# Design review: a nanobody against an ArsR family regulator

The starting design is a 122-residue nanobody (VHH) that sits against a largely helical surface of an ArsR family transcriptional regulator from Archaeoglobaceae. All structures and binding effects described here are computed predictions, not measurements.

Target sequence, possibly one domain of the protein: MREVIRMFVRDLDLIRFIEGNNGICISDVARRLKMPYSTAYVKVHRLEKAGLLDFEYVSGKKTIKLTETAIELIQALEMIEREKKELKH

Starting design: QVQLQESGGGLVQAGGSLRLSCAASGNIFNIIFQGWYRQAPGKEREFVAGIIGGGGTIYADSVKGRFTISRDNAKNTVYLQMNSLKPEDTAVYYCAVFQVDLPNPYQFKTYWGQGTQVTVSS

Here is the predicted structure of the unmutated complex.
């Protein structure tokens, strides 16, 4: 679990991008985030190994989706961010 | 800056039950994870069960269906209900808290309790 959360906070920008663009492939990640394909490949597979991403075949295309664990962690961060905002009001 | 106090360990017969508690105090903001690890003699510390900050629960396969984690947010306390205990559950059980510091890419801080001994006799 500790390593899962370490990977989550390290690649948070990528995870949030995938949340907003569910069902894309690795080449879309590379193009949209302006990184080399090899970099996107390594990051995506690292997150899949950590249990934060899964691959799904939709109409013959290998697409990326968030796991339930990644969604729960995003929701936890959103609650933390909301609580900070409310305390400052 | 987070202080953790475990309680509830002890000696129990196989098939019995125990309930562990972990009270968190101090700077308890930005907690993304609260849970339990355990360490048996001669083994590495291993994950048991946890609550992700929004309430999602996660369990090690070896304890699924036997252990239940819960949290009392008003007391900042997590509980581990351990049922159908086996001799292989014998270990020191450690409370763990992971705290994040946003908004930039961060490492999180890990806090551990002192541990509570659970001994399951056959």
């Amino acid at each position: 679990m500790r390593e899962v959360i370490r990977m989550f906070v390290r690649d948070l920008d990528l995870i949030r991008f995938i949340e907003g663009n569910n069902g894309i492939c690795i080449s879309d990640v590379a193009r949209r985030l302006k990184m080399p394909y090899s970099t996107a490949y390594v990051k995506v597979h690292r997150l899949e190994k950590a249990g934060l991403l899964d691959f799904e075949y939709v109409s013959g295309k290998k697409t990326i989706k968030l796991t339930e664990t990644a969604i729960e962690l995003i929701q936890a961060l959103e609650m933390i961010e909301r609580e900070k905002k409310e305390l400052k009001h | 800056q987070v202080q953790l106090q475990e309680s509830g360990g002890g000696l129990v017969q196989a098939g019995g039950s125990l309930r562990l508690s972990c009270a968190a105090s101090g700077n308890i903001f930005n907690i993304i994870f609260q849970g339990w690890y355990r360490q048996a003699p001669g083994k590495e510390r291993e994950f048991v069960a946890g609550i992700i900050g929004g309430g999602g629960t996660i369990y090690a396969d070896s304890v699924k269906g036997r252990f239940t984690i819960s949290r009392d947010n008003a007391k900042n306390t997590v509980y581990l209900q351990m049922n159908s205990l086996k001799p292989e559950d014998t270990a020191v059980y450690y409370c763990a808290v992971f705290q994040v510091d946003l908004p930039n890419p961060y490492q999180f801080k890990t806090y551990w309790g002192q541990g509570t001994q659970v001994t399951v006799s056959s």

Numbering runs sequentially along each chain, not by an antibody scheme, and residues belong to the binder unless marked as the target's.

F33, F47, I52 and I58 gather around target M1, while framework Y37 hydrogen-bonds to the backbone of target R2. In CDR1, I32 lies against target I5, L73 and L77, and N30 meets target I80. In CDR3, F98 and F108 both touch target R2 and I5, and L102 reaches target L77 and E81. Each design is compared with its parent, the best design up to that point.

## 1. F98->E

F98->E appears beneficial to predicted binding and is carried forward. At this CDR3 position, glutamate keeps phenylalanine's contacts with target R2 and I5 and adds a salt bridge to the arginine. T110 also gains a hydrogen bond to target R2, while F108 leaves it. A negative partner plausibly suits the arginine better than a ring does.

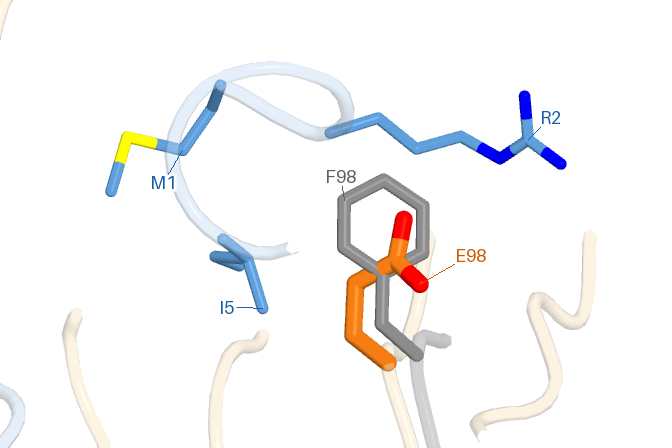
F98->E beside target M1, R2 and I5, with the old side chain gray, the new one orange and target residues blue. Each close-up shows one of several predicted models, with close polar atoms joined by dashes; a bond that most other predictions lack is treated as absent in the text.

## 2. Q34->M

All told, the Q34->M variant is predicted to bind much like the parent, so Q34 stays. Neither side chain at this CDR1 position makes lasting contact with the target.

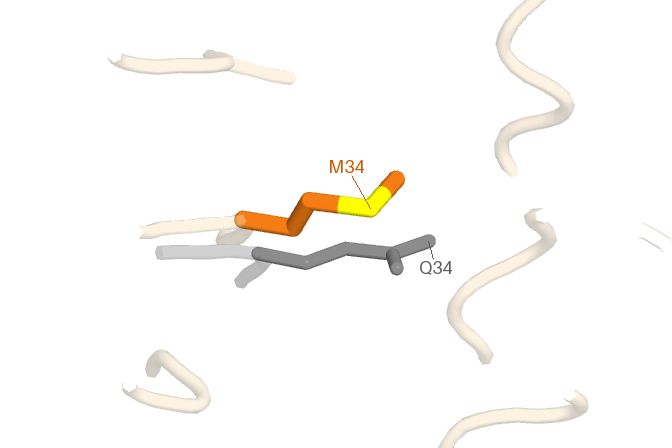
Q34->M, with no target residue near enough to draw.

## 3. G55->R

The model says G55->R strengthens the interface, and this design becomes the parent. Neither glycine nor arginine holds a consistent target contact from this CDR2 position, so the contacts leave the gain unexplained.

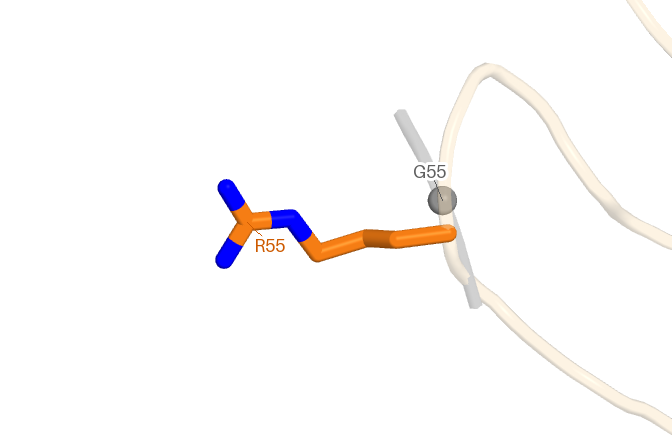
G55->R, with no target residue within drawing range.

## 4. E98->I

Relative to the parent, E98->I is expected to be highly detrimental to binding and is dropped. Isoleucine touches target R2 and I5 as glutamate does, but cannot complement the arginine's charge, the likely cost. New contacts elsewhere do not compensate, although R55 forms a salt bridge with target E72 and a hydrogen bond to target Q75.

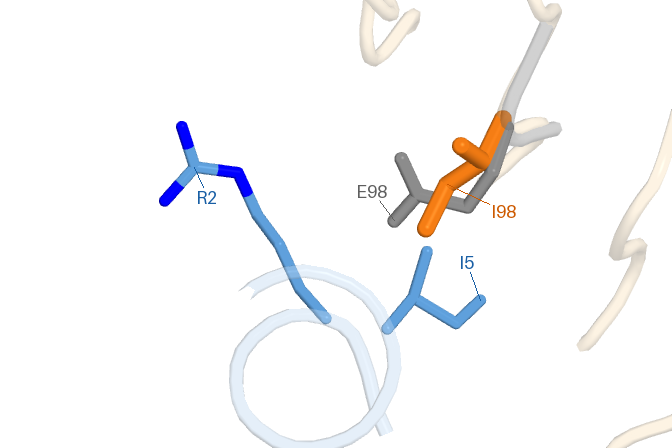
E98->I beside target R2 and I5.

## 5. G53->Y

Carrying G53->Y, the binder is predicted to attach about as firmly as before, and G53 stays. This CDR2 glycine only grazes target A76, whereas tyrosine lies against target M79, I80 and E83 and hydrogen-bonds to the last. Meanwhile I32 trades target I5 for I80, and Y106 loses target V9. These shifts may cancel the benefit of the added surface.

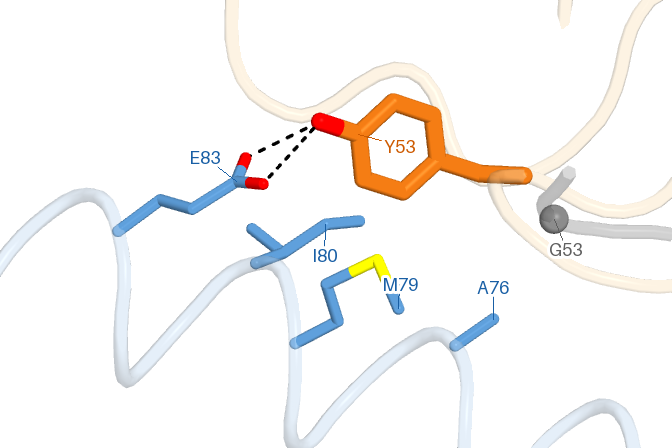
G53->Y with target A76, M79, I80 and E83.

## 6. I32->L

I32->L appears inconsequential for predicted binding and is not kept. Leucine preserves this CDR1 residue's contacts with target I5 and L73 and adds target A76. The hydrophobic patch seems to accept either of these equally sized side chains.

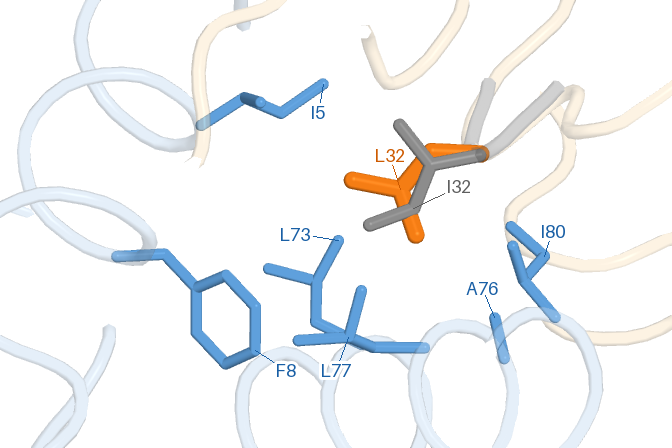
I32->L among target I5, F8, L73, A76, L77 and I80.

## 7. I32->S

Overall, the I32->S variant is computed to bind far more weakly, so I32 stays. Isoleucine rests on target I5 and L73, but the serine design yields no reliable placement from which to read contacts. A small polar group presumably covers this nonpolar patch poorly.

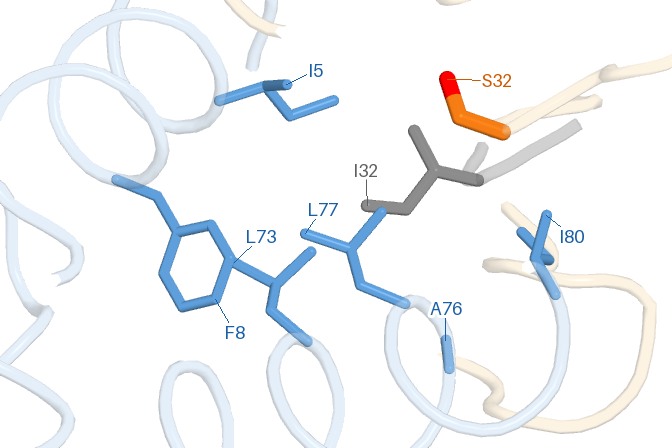
I32->S with target I5, F8, L73, A76, L77 and I80.

## 8. F108->V

In the model, F108->V strengthens the interface, and the substitution joins the parent. This CDR3 phenylalanine touches target I5 and R6; valine keeps the first and exchanges the second for target V9. A compact aliphatic group may fit better against these hydrophobic residues, one helical turn apart. The gain comes despite I32 losing target I5 and L102 losing target K84.

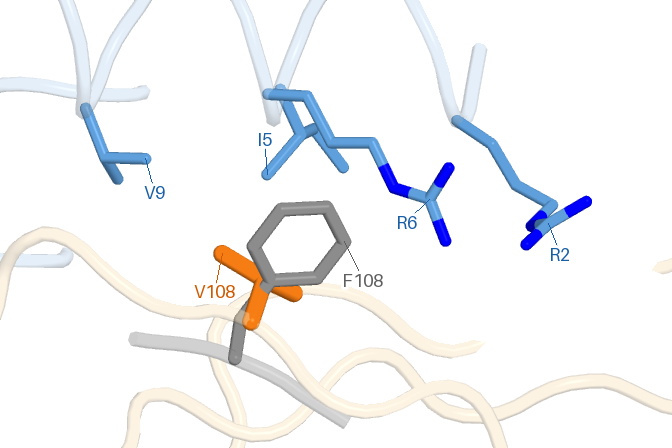
F108->V beside target R2, I5, R6 and V9.

## 9. I52->V

Against the parent, I52->V is predicted to be detrimental to binding and is set aside. In CDR2, isoleucine spans target M1, E72 and L73. Valine, one carbon smaller, no longer reaches the methionine, which probably accounts for the decline.

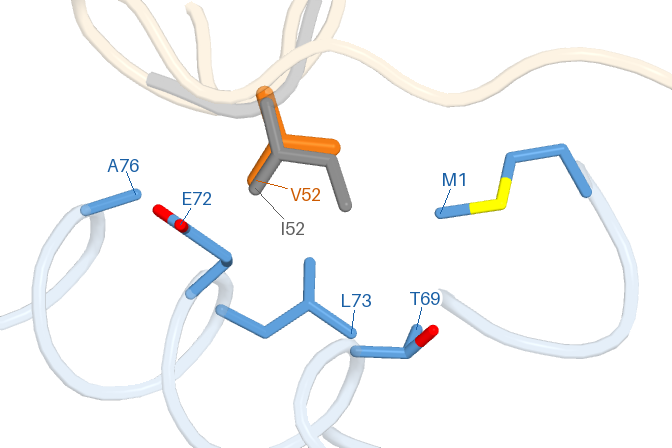
I52->V with target M1, T69, E72, L73 and A76.

## 10. E98->I

With E98->I, now alongside V108, the binder is expected to attach far less firmly, and E98 stays. Contact with target R2 and I5 again survives, while I32 regains target I5 and V108 adds target R6. The repeated result suggests that extra packing cannot replace the carboxylate.

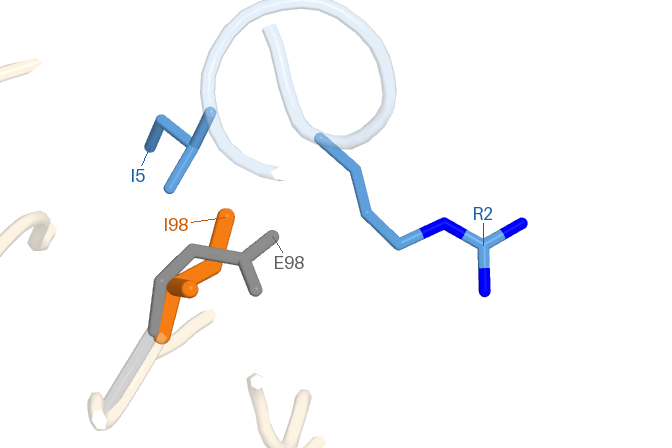
E98->I next to target R2 and I5.

## 11. E98->Y

E98->Y appears highly detrimental to predicted binding and is discarded. Tyrosine retains target R2 and I5 and adds target M1. Phenylalanine, isoleucine and tyrosine all trail glutamate, which points to charge, although the salt bridge seen in design 1 is not a steady feature of later parents.

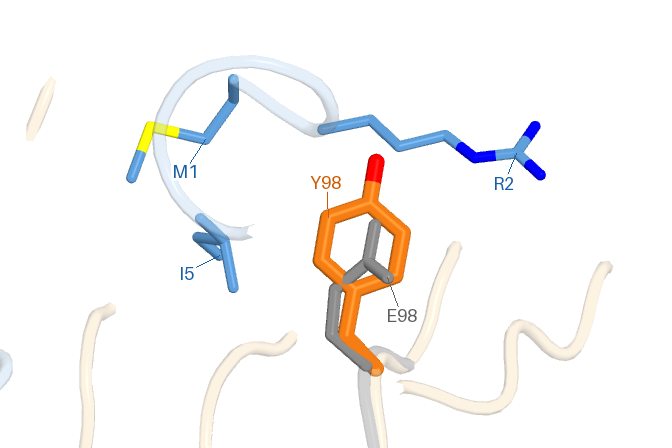
E98->Y beside target M1, R2 and I5.

## 12. R55->S

On balance, the R55->S variant is modelled as binding about equally well, so R55 remains. Neither residue keeps a stable hold on the target. The earlier gain therefore seems not to need a positive charge. Replacing a flexible glycine may be what matters, though the contacts cannot confirm it.

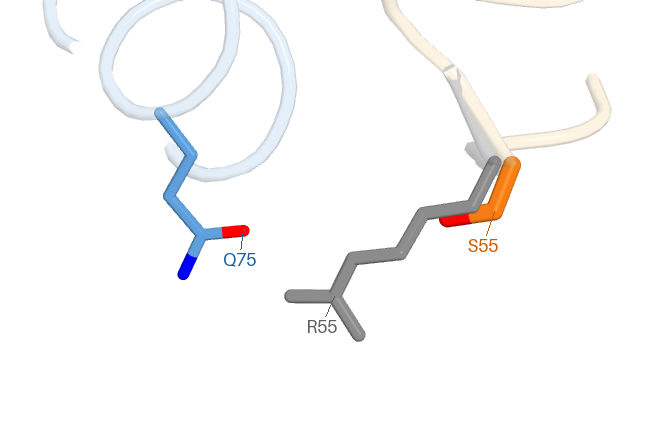
R55->S near target Q75.

## 13. I32->F

The model says I32->F greatly weakens the interface, and the parent stands. Isoleucine now touches only target L73, while phenylalanine also meets target I5, F8, A76, L77 and I80. Despite this wider contact, the ring may be too bulky to seat well. With leucine tolerated and serine disfavored, the site seems to prefer a medium aliphatic group.

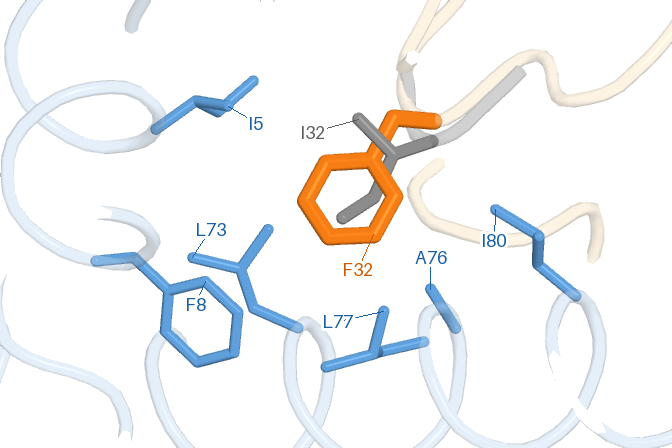
I32->F among target I5, F8, L73, A76, L77 and I80.

## 14. I58->W

I58->W is expected to bind less well than the parent and is not adopted. Tryptophan keeps this CDR2 position's contact with target M1, adds target T69 and E72, and hydrogen-bonds to the glutamate. However, Y106 loses target L12, so accommodating the large ring may disturb the fit elsewhere.

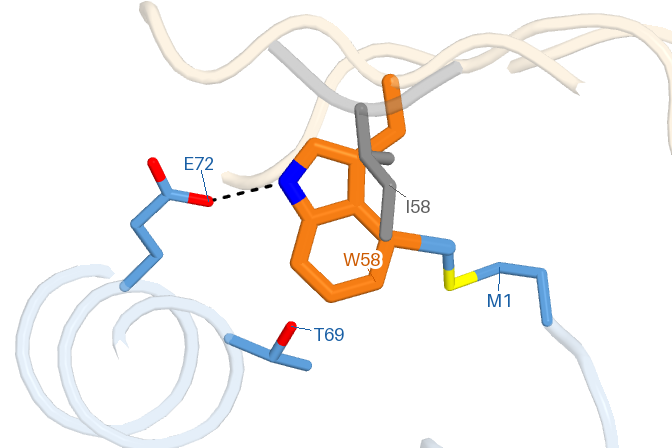
I58->W beside target M1, T69 and E72.

## 15. P105->W

Carrying P105->W, the binder is predicted to attach less firmly, so P105 stays. The CDR3 proline has no regular target contact, while tryptophan reaches target L77 and E81. Neighboring Y106 loses target L12, suggesting that the added bulk or the missing proline alters the loop's shape.

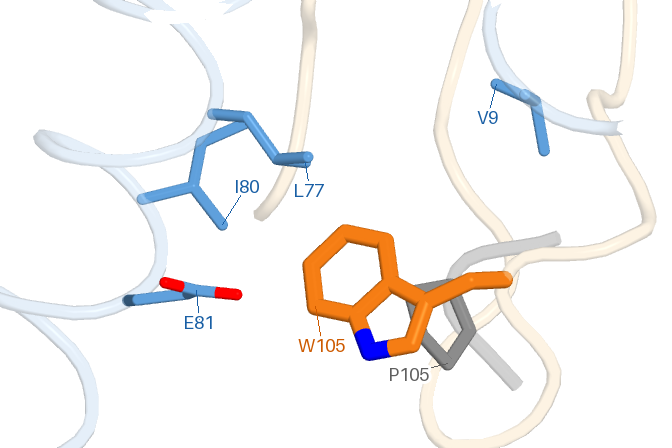
P105->W with target V9, L77, I80 and E81.

## 16. V108->D

V108->D appears severely detrimental to computed binding and is dropped. Aspartate gives up valine's contacts with target I5 and V9 and only brushes target R6, while T110 loses its hydrogen bond to target R2. A charge against this hydrophobic surface is probably costly, even with an arginine nearby.

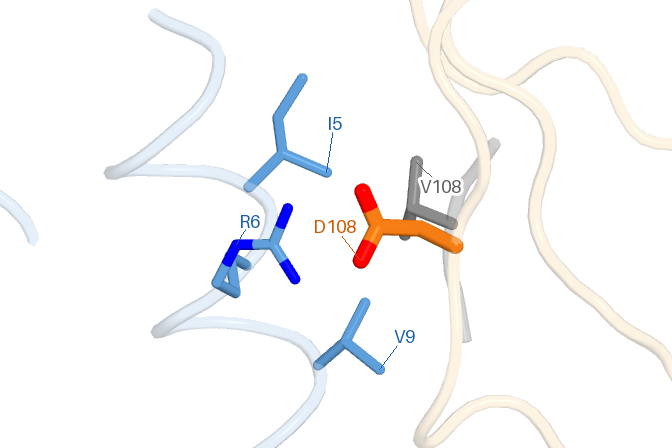
V108->D beside target I5, R6 and V9.

## 17. V108->S

All told, the V108->S variant is predicted to bind more weakly, and V108 stays. Serine makes only glancing contact with target I5, R6 and V9, losing valine's hydrophobic packing. The penalty is smaller than aspartate's, perhaps because serine brings no charge.

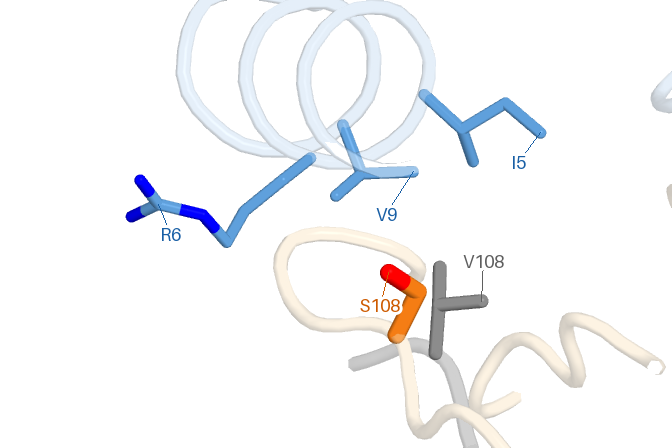
V108->S next to target I5, R6 and V9.

## The resulting design and what the target wants

The best design is design 8, which combines F98->E, G55->R and F108->V. It is predicted to bind far better than the start, with a confidently modelled interface.

Final sequence: QVQLQESGGGLVQAGGSLRLSCAASGNIFNIIFQGWYRQAPGKEREFVAGIIGGRGTIYADSVKGRFTISRDNAKNTVYLQMNSLKPEDTAVYYCAVEQVDLPNPYQVKTYWGQGTQVTVSS

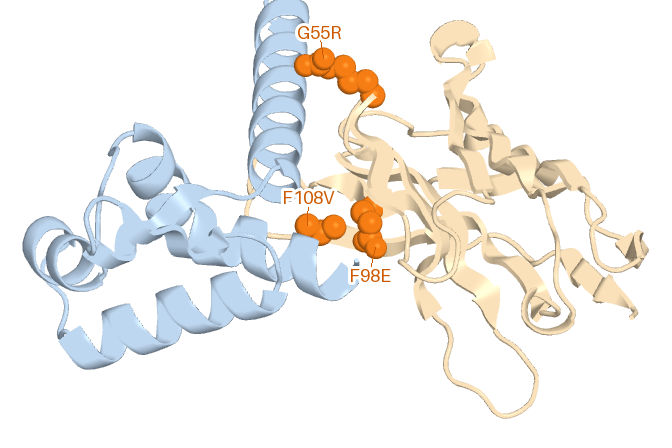
The whole final complex, with the target pale blue, the binder pale orange and side chains that differ from the start as orange spheres.

The predictions favor a polar setting for target R2, with an acidic residue at position 98, hydrogen bonds from Y37 and T110, and framework W112 alongside. Elsewhere they favor aliphatic side chains of closely matched size: valine at 108 against target I5 and V9, isoleucine or leucine at 32 against target L73, and isoleucines at 52 and 58, which join F33 and F47 around target M1. Position 55 does better with arginine than glycine, and serine serves about as well.

The predictions disfavor uncharged, hydrophobic replacements at 98, small polar residues at 32 or 108, shortening at 52, and large rings at 32, 58 or 105. Both tryptophan designs lose the contact between Y106 and target L12, so it seems worth preserving. On this target, matching size and charge appears to count for more than adding contacts.